# A nanobody against a DUF1667 protein

The target is a DUF1667 domain-containing protein from Eubacteriales, and this sequence may be just one domain of it.

Target: MEKKELICVGCPLGCVVNVELEEGVIKNISGYSCKRGVTYAQKEITNPARIVTSTIKVEGGEKPLVSVKTKQNVPKNSIFQCMDDIRNVVARAPITAGDVLIENVAETGVEVVATKDVGIDVGTST

Starting nanobody: QVQLVESGGGLVQAEGSLRLSCLVSGDTFSKSYLGWYRQAPGKQREFVARITDHGTEIYADSVRGRFTISKDNSKKTLYLQMGSLQPEDTAVYYCRLSSSLDYWGQGTQVTVSS

Folding the sequences together gives this model.
């Protein structure tokens, strides 16, 4: 059960609206004084969030890229920054699945983790 | 109680090298994620490099091939070897330890003259 507290800006009362969610679905809206509070909470919550999957560049690995994902949903409006952050780093092999490669992607507090192992490239000429 | 103390900063000419050190007190060093960040005047703090508890090294693309992160578990010291330095690398460099809590050092100034 996830809970969010919103301040409605749709009327001069400024009601505090409480929203309860389970797996991204609104389960309860309370604390409102009028229909504007319910409508505001529904619109604010319906901005979709997604797990972002991508690849990070790998240096010295048996593969040039490693598969990654965000550990939690990332807001839709942060996805472009998330992809930019992912493009702007390189990991050096070896990489173990579960390694946190980015700690706070797009300033969301969400981690980006490797989903596969990538071993060291033992056949590479230098 | 965890404390981080950076050293090794200074003034260096472009194309020069420096080695930063971060001495970490406390028992969490070997099982922690360790990293370097930097902040130039008037800019936000940016990621430079990080080493995971498994030893995986991650670098900002801007320092790729020029900087190397490493650690010595016996000395509880994190290192950043910086080569081919450019004036754009001028910043205060911060050591970071991530475990159950985030810890930051006080920073060391690196200045690269052209």

The site includes target Asn88 in a helix, a strand from Val89 to Arg92, a loop from Pro94 to Glu103, and strand residues Lys57 and Glu59. Numbering is sequential along each chain, not by an antibody scheme. All structures and outcomes here are computed, and none has been tested experimentally.

Mutations are always in the nanobody. Each mutant is compared with the parent, the best design so far.

## CDR2 along the target's strand and loop

The first mutant has methionine in place of Tyr33, arginine in place of His54 and aspartate in place of Ile58, and is predicted to weaken binding greatly. The model cannot place it reliably. In the parent, Tyr33 rests on target Val100, His54 hydrogen-bonds to target Asp99, and Ile58 covers target Val89, Ala91 and Leu101. A charge on that hydrophobic patch is a plausible culprit, though not isolated.

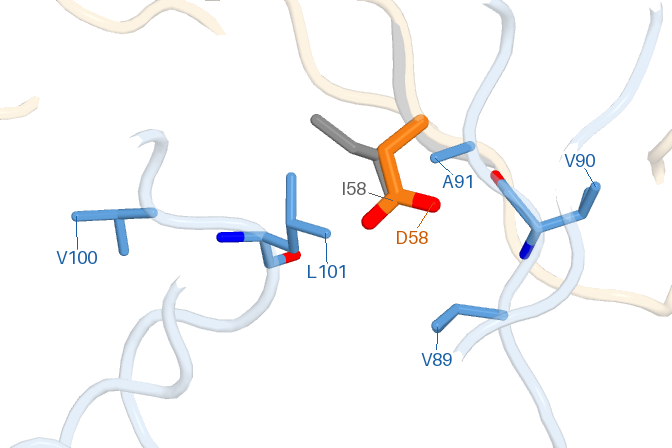
Aspartate in place of Ile58, overlaid on the parent's pose near target Val89, Ala91 and Leu101, with the old side chain gray, the new orange and the target blue. The close-ups each come from a single predicted structure, whose polar contacts are dashed; only those that persist from model to model count as bonds in the text.

With lysine in place of Arg50, proline in place of Thr52 and phenylalanine in place of Tyr59, the modelled interface deteriorates sharply. No trustworthy pose emerges. Arg50 normally forms a salt bridge with target Glu103 and a hydrogen bond to the backbone of target Val100, a pairing lysine may not reproduce. Thr52 only grazes the target, but proline could distort CDR2, whose Tyr59 pairs with the backbone of target Val90.

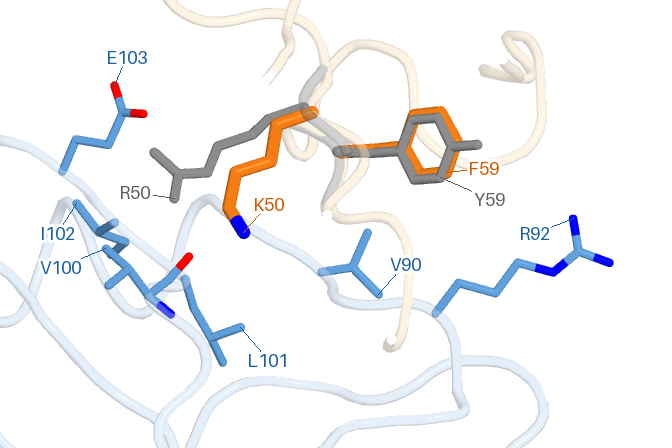
Lysine in place of Arg50 and phenylalanine in place of Tyr59, overlaid on the parent's pose near target Val90, Val100 and Glu103.

Leucine in place of Thr56 is predicted to strengthen binding, and this mutant becomes the parent. Threonine hydrogen-bonds to target Asp99 and the backbone of target Pro94, whereas leucine simply lies against Asp99. The contacts do not explain why this trade helps.

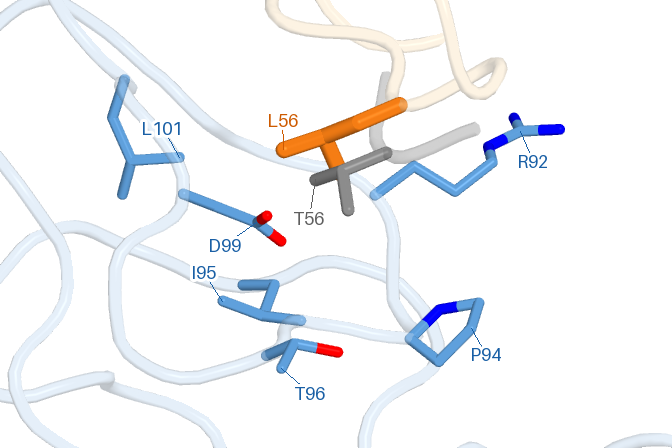
Leucine in place of Thr56, near target Pro94 and Asp99.

Valine in place of Ile58 leaves predicted binding about the same, so the parent stays. Isoleucine now touches target Leu101, while valine reaches Val89 and Ala91 too, and binder Arg64 no longer sits close to the like charge of target Lys57. Either branched hydrophobic residue appears to suit the patch.

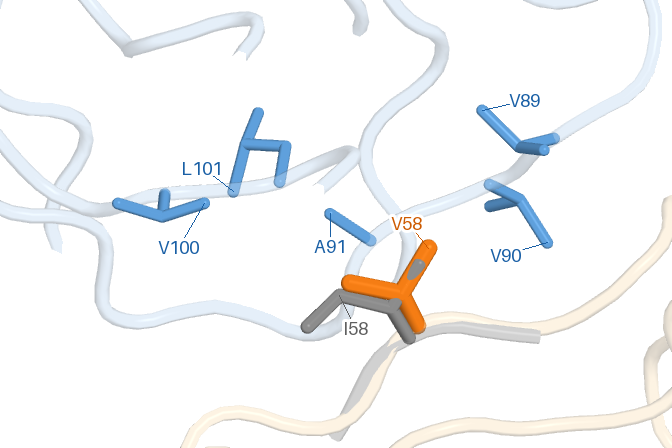
Valine in place of Ile58, near target Val89, Ala91 and Leu101.

Aspartate in place of Arg50 is predicted to destabilize the complex severely, leaving its arrangement uncertain. The parent's arginine bonds to the backbone of target Val100 and Leu101 and pairs with Glu103. Aspartate cannot donate those hydrogen bonds and would probably repel the glutamate.

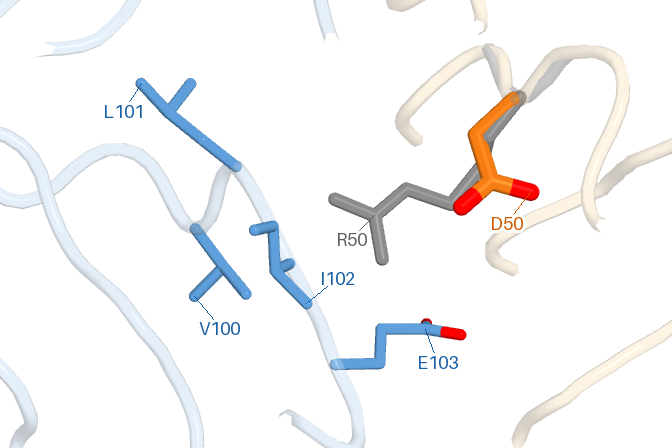
Aspartate in place of Arg50, overlaid on the parent's pose near target Val100, Leu101 and Glu103.

## CDR1, CDR3 and the strand pairing

A mutant with methionine in place of Tyr33, phenylalanine in place of Tyr59 and serine in place of Asp102 is level with the parent by the score and is not kept. Methionine covers target Val100 and Glu103 as tyrosine does, and phenylalanine retains the backbone bond to target Val90. Binder position 102 has no lasting contact either way, while Arg50 loses its bond to the Val100 backbone.

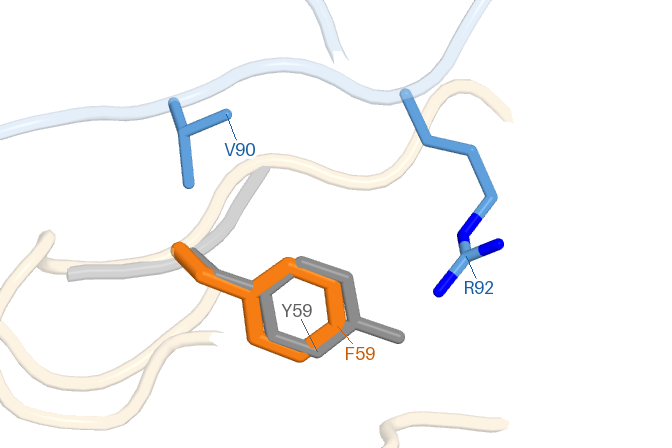
Phenylalanine in place of Tyr59, near target Val90 and Arg92.

Phenylalanine in place of Tyr59, lysine in place of Arg96 and serine in place of Asp102 are together predicted to stabilize the complex, and all three pass into the new parent. The backbone bond to target Val90 persists, and lysine inherits the salt bridge to target Glu103. Comparison with the previous mutant hints at Lys96, but position 33 also differs, and the contacts offer no explanation.

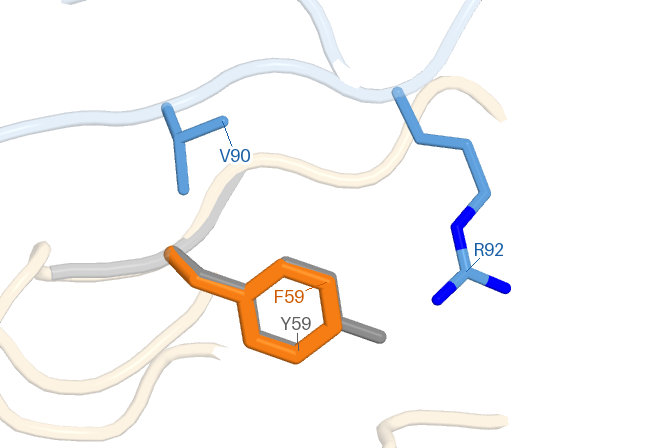
Phenylalanine in place of Tyr59, beside target Val90 and Arg92.

Methionine in place of Tyr33, alone, makes little difference to the modelled interface and is set aside. Both side chains lean on target Val100, suggesting that nonpolar contact matters more here than an aromatic ring.

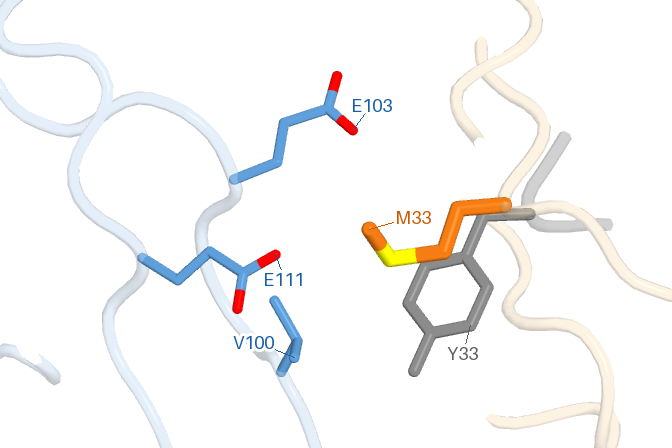
Methionine in place of Tyr33, near target Val100 and Glu103.

## Positions 56 and 58 and their surroundings

Combining threonine in place of Leu56, tyrosine in place of Phe59 and leucine in place of Ser100 gives a mutant that is inferior by the score. Threonine regains its bonds to target Pro94 and Asp99 and touches Ile95, while binder position 100 makes no stable contact. Binder Tyr33 gains a bond to the target Val100 backbone, and binder Thr52 and Asp53 approach target Asp99. The last of these brings like charges together, a possible cost.

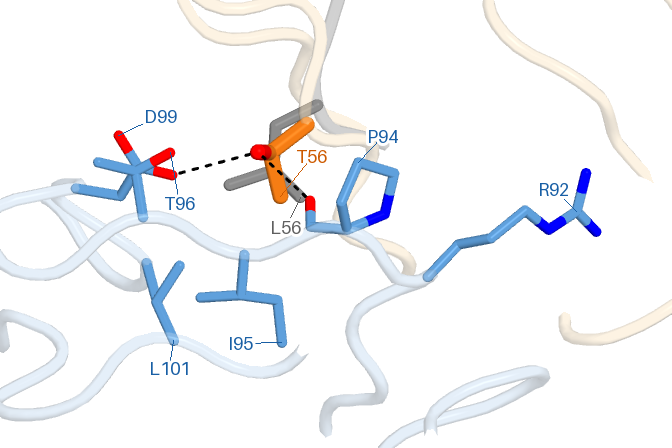
Threonine in place of Leu56, near target Pro94, Ile95 and Asp99.

Threonine in place of Leu56, tyrosine in place of Phe59 and tyrosine in place of Ser98 are predicted to weaken binding. Threonine makes the same contacts again. Ser98 hydrogen-bonds to target Glu103, whereas tyrosine only presses against it. That lost bond may matter, though both this mutant and the previous one also restore Tyr59.

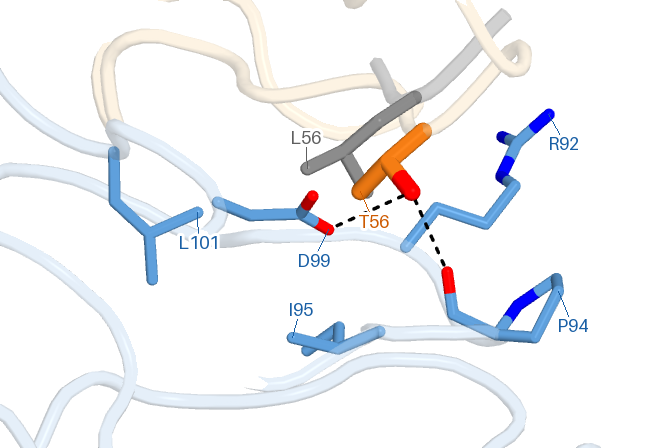
Threonine in place of Leu56, beside target Pro94, Ile95 and Asp99.

With only threonine in place of Leu56, predicted binding is essentially unchanged, and the parent stands. The bonds to target Pro94 and Asp99 return, and binder Asp53 again nears Asp99. Neither threonine nor that charge pairing seems enough to explain the two preceding losses, and leucine's earlier advantage appears to depend on context.

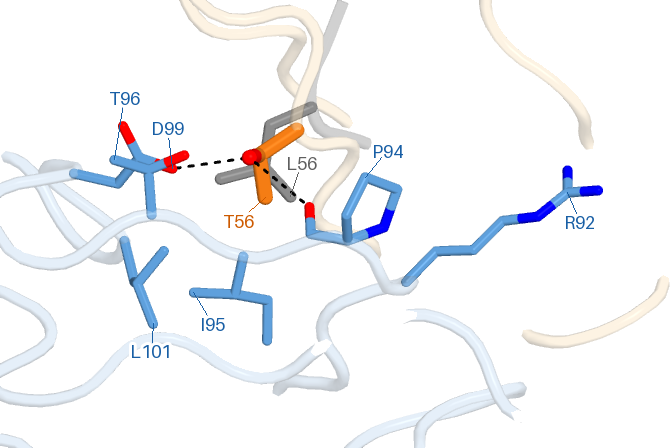
Threonine in place of Leu56, with target Pro94, Thr96 and Asp99.

Valine in place of Ile58 ties with this parent by the score and is not adopted. Both residues contact target Ala91 and Leu101, so the extra carbon seems dispensable.

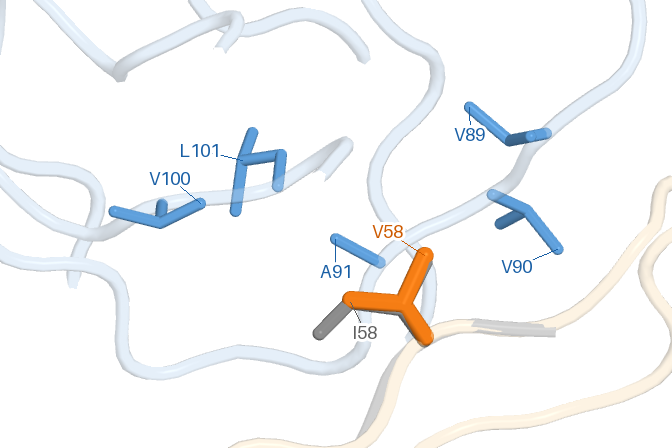
Valine in place of Ile58, beside target Ala91 and Leu101.

Given tyrosine in place of Leu56, the modelled interface deteriorates drastically. No dependable pose is found. Since leucine and threonine both fit beside target Asp99, the ring is probably too bulky for this spot.

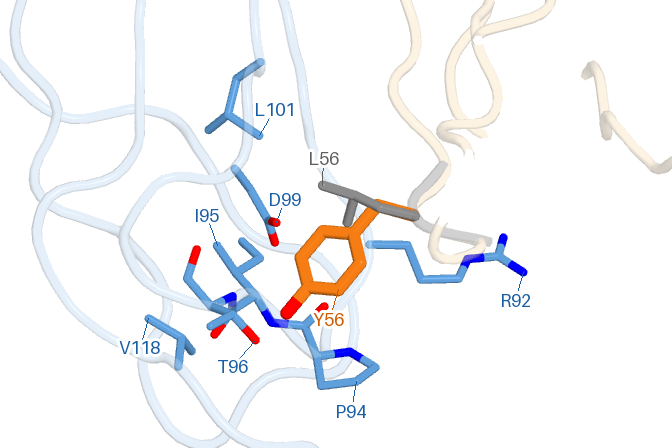
Tyrosine in place of Leu56, overlaid on the parent's pose near target Pro94, Ile95 and Asp99.

## Acidic residues and hydrophobic contacts across the site

Serine in place of His54, tyrosine in place of Phe59 and arginine in place of Lys96 make a mutant far inferior by the score. The bond to target Val90 and the salt bridge to target Glu103 survive, but serine loses histidine's hydrogen bond to target Asp99. Because Tyr59 and Arg96 served in earlier parents, the shorter residue 54 is the likeliest cause.

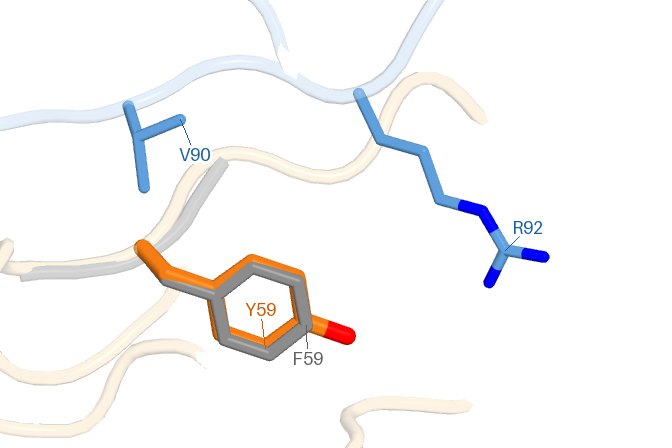
Tyrosine in place of Phe59, near target Val90 and Arg92.

Lysine in place of Arg50, glutamate in place of Ile58 and tyrosine in place of Phe59 are predicted to weaken binding severely. The pose becomes unreliable. Losing arginine's hold on target Leu101 and Glu103 could be responsible, as could putting a charge against target Ala91 and Leu101.

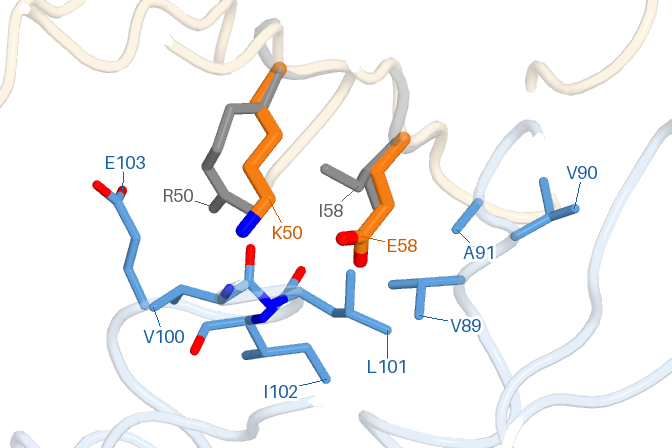
Lysine in place of Arg50 and glutamate in place of Ile58, overlaid on the parent's pose near target Ala91, Leu101 and Glu103.

With methionine in place of Tyr33, threonine in place of Leu56 and valine in place of Ile58, the modelled interface improves, giving a new parent. Methionine spans target Val100 and Glu103, threonine engages Pro94, Ile95 and Asp99, and valine keeps Leu101 but not Ala91. Binder Thr52 adds a hydrogen bond to Asp99, although binder Asp53 comes close too. Each mutation alone was neutral on the same parent, so the gain seems to belong to the combination.

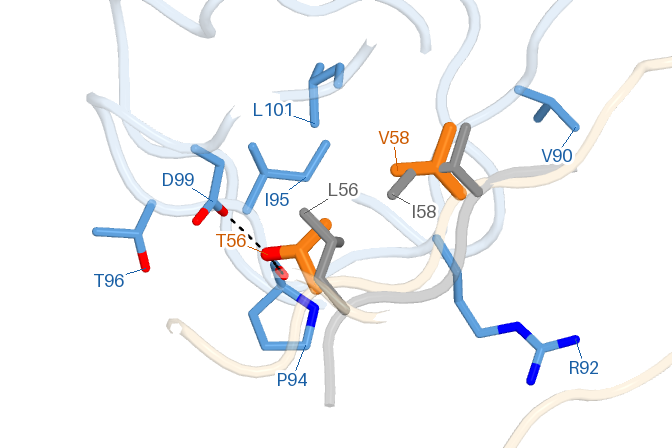
Threonine in place of Leu56 and valine in place of Ile58, near target Pro94, Asp99 and Leu101.

Tyrosines in place of Thr56 and Glu57, with methionine in place of Lys96, are predicted to destabilize the complex greatly. The model settles on no credible pose. Tyrosine at 56 was already damaging alone, and the other mutations remove the charges that pair with target Arg92 and Glu103.

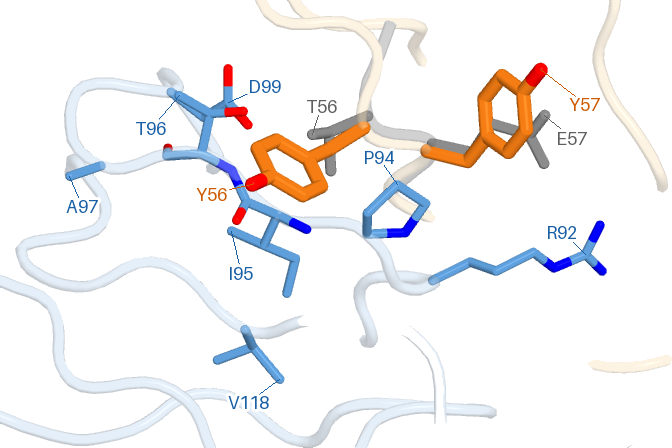
Tyrosines in place of Thr56 and Glu57, overlaid on the parent's pose near target Arg92, Pro94 and Asp99.

Asparagine in place of His54, serine in place of Val58 and glutamine in place of Phe59 yield a mutant that is much inferior by the score. Its placement is uncertain. The parent's His54 contacts target Thr96 and Asp99, Val58 rests on target Leu101, and Phe59 pairs with target Val90. Smaller, polar replacements may weaken any of these.

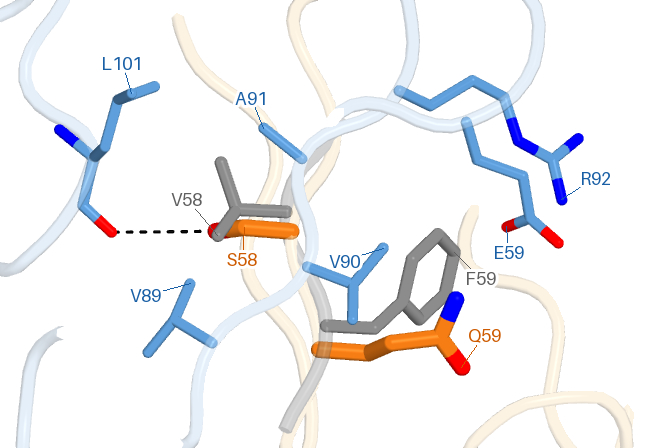
Serine in place of Val58 and glutamine in place of Phe59, near target Val90, Ala91 and Leu101.

## The whole interface

The best design differs from the start in carrying Met33, Val58, Phe59, Lys96 and Ser102. It is far superior by the score, and its interface is modelled with confidence.

Final nanobody: QVQLVESGGGLVQAEGSLRLSCLVSGDTFSKSMLGWYRQAPGKQREFVARITDHGTEVFADSVRGRFTISKDNSKKTLYLQMGSLQPEDTAVYYCKLSSSLSYWGQGTQVTVSS

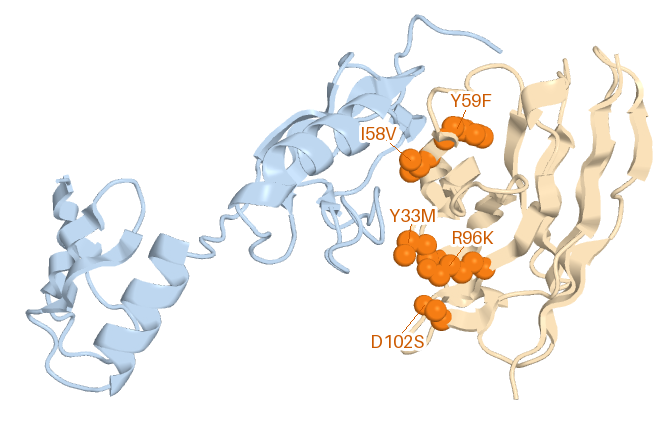
The final complex, with the target pale blue, the binder pale orange and the side chains that differ from the start as orange spheres.

The predictions favor a binder that pairs its backbone with the target's strand, through positions 57 and 59 to target Arg92 and Val90, and through Asp61 to target Asn88. Salt bridges accompany this, from binder Glu57, Asp61 and Arg64 to target Arg92, Lys57 and Glu59 respectively.

On the loop, they favor positive charges and hydrogen-bond donors: binder Arg50, Lys96, Ser98 and Tyr37 for target Glu103, and binder Thr52, His54 and Thr56 for target Asp99. Nonpolar contact comes from methionine or tyrosine at 33, Phe47 on target Val89, and valine or isoleucine at 58.

The clearest things to avoid are aspartate at 50 and tyrosine at 56. Replacing His54, using lysine at 50 or making position 58 polar or charged also looks unfavorable, though that evidence comes only from combined mutations.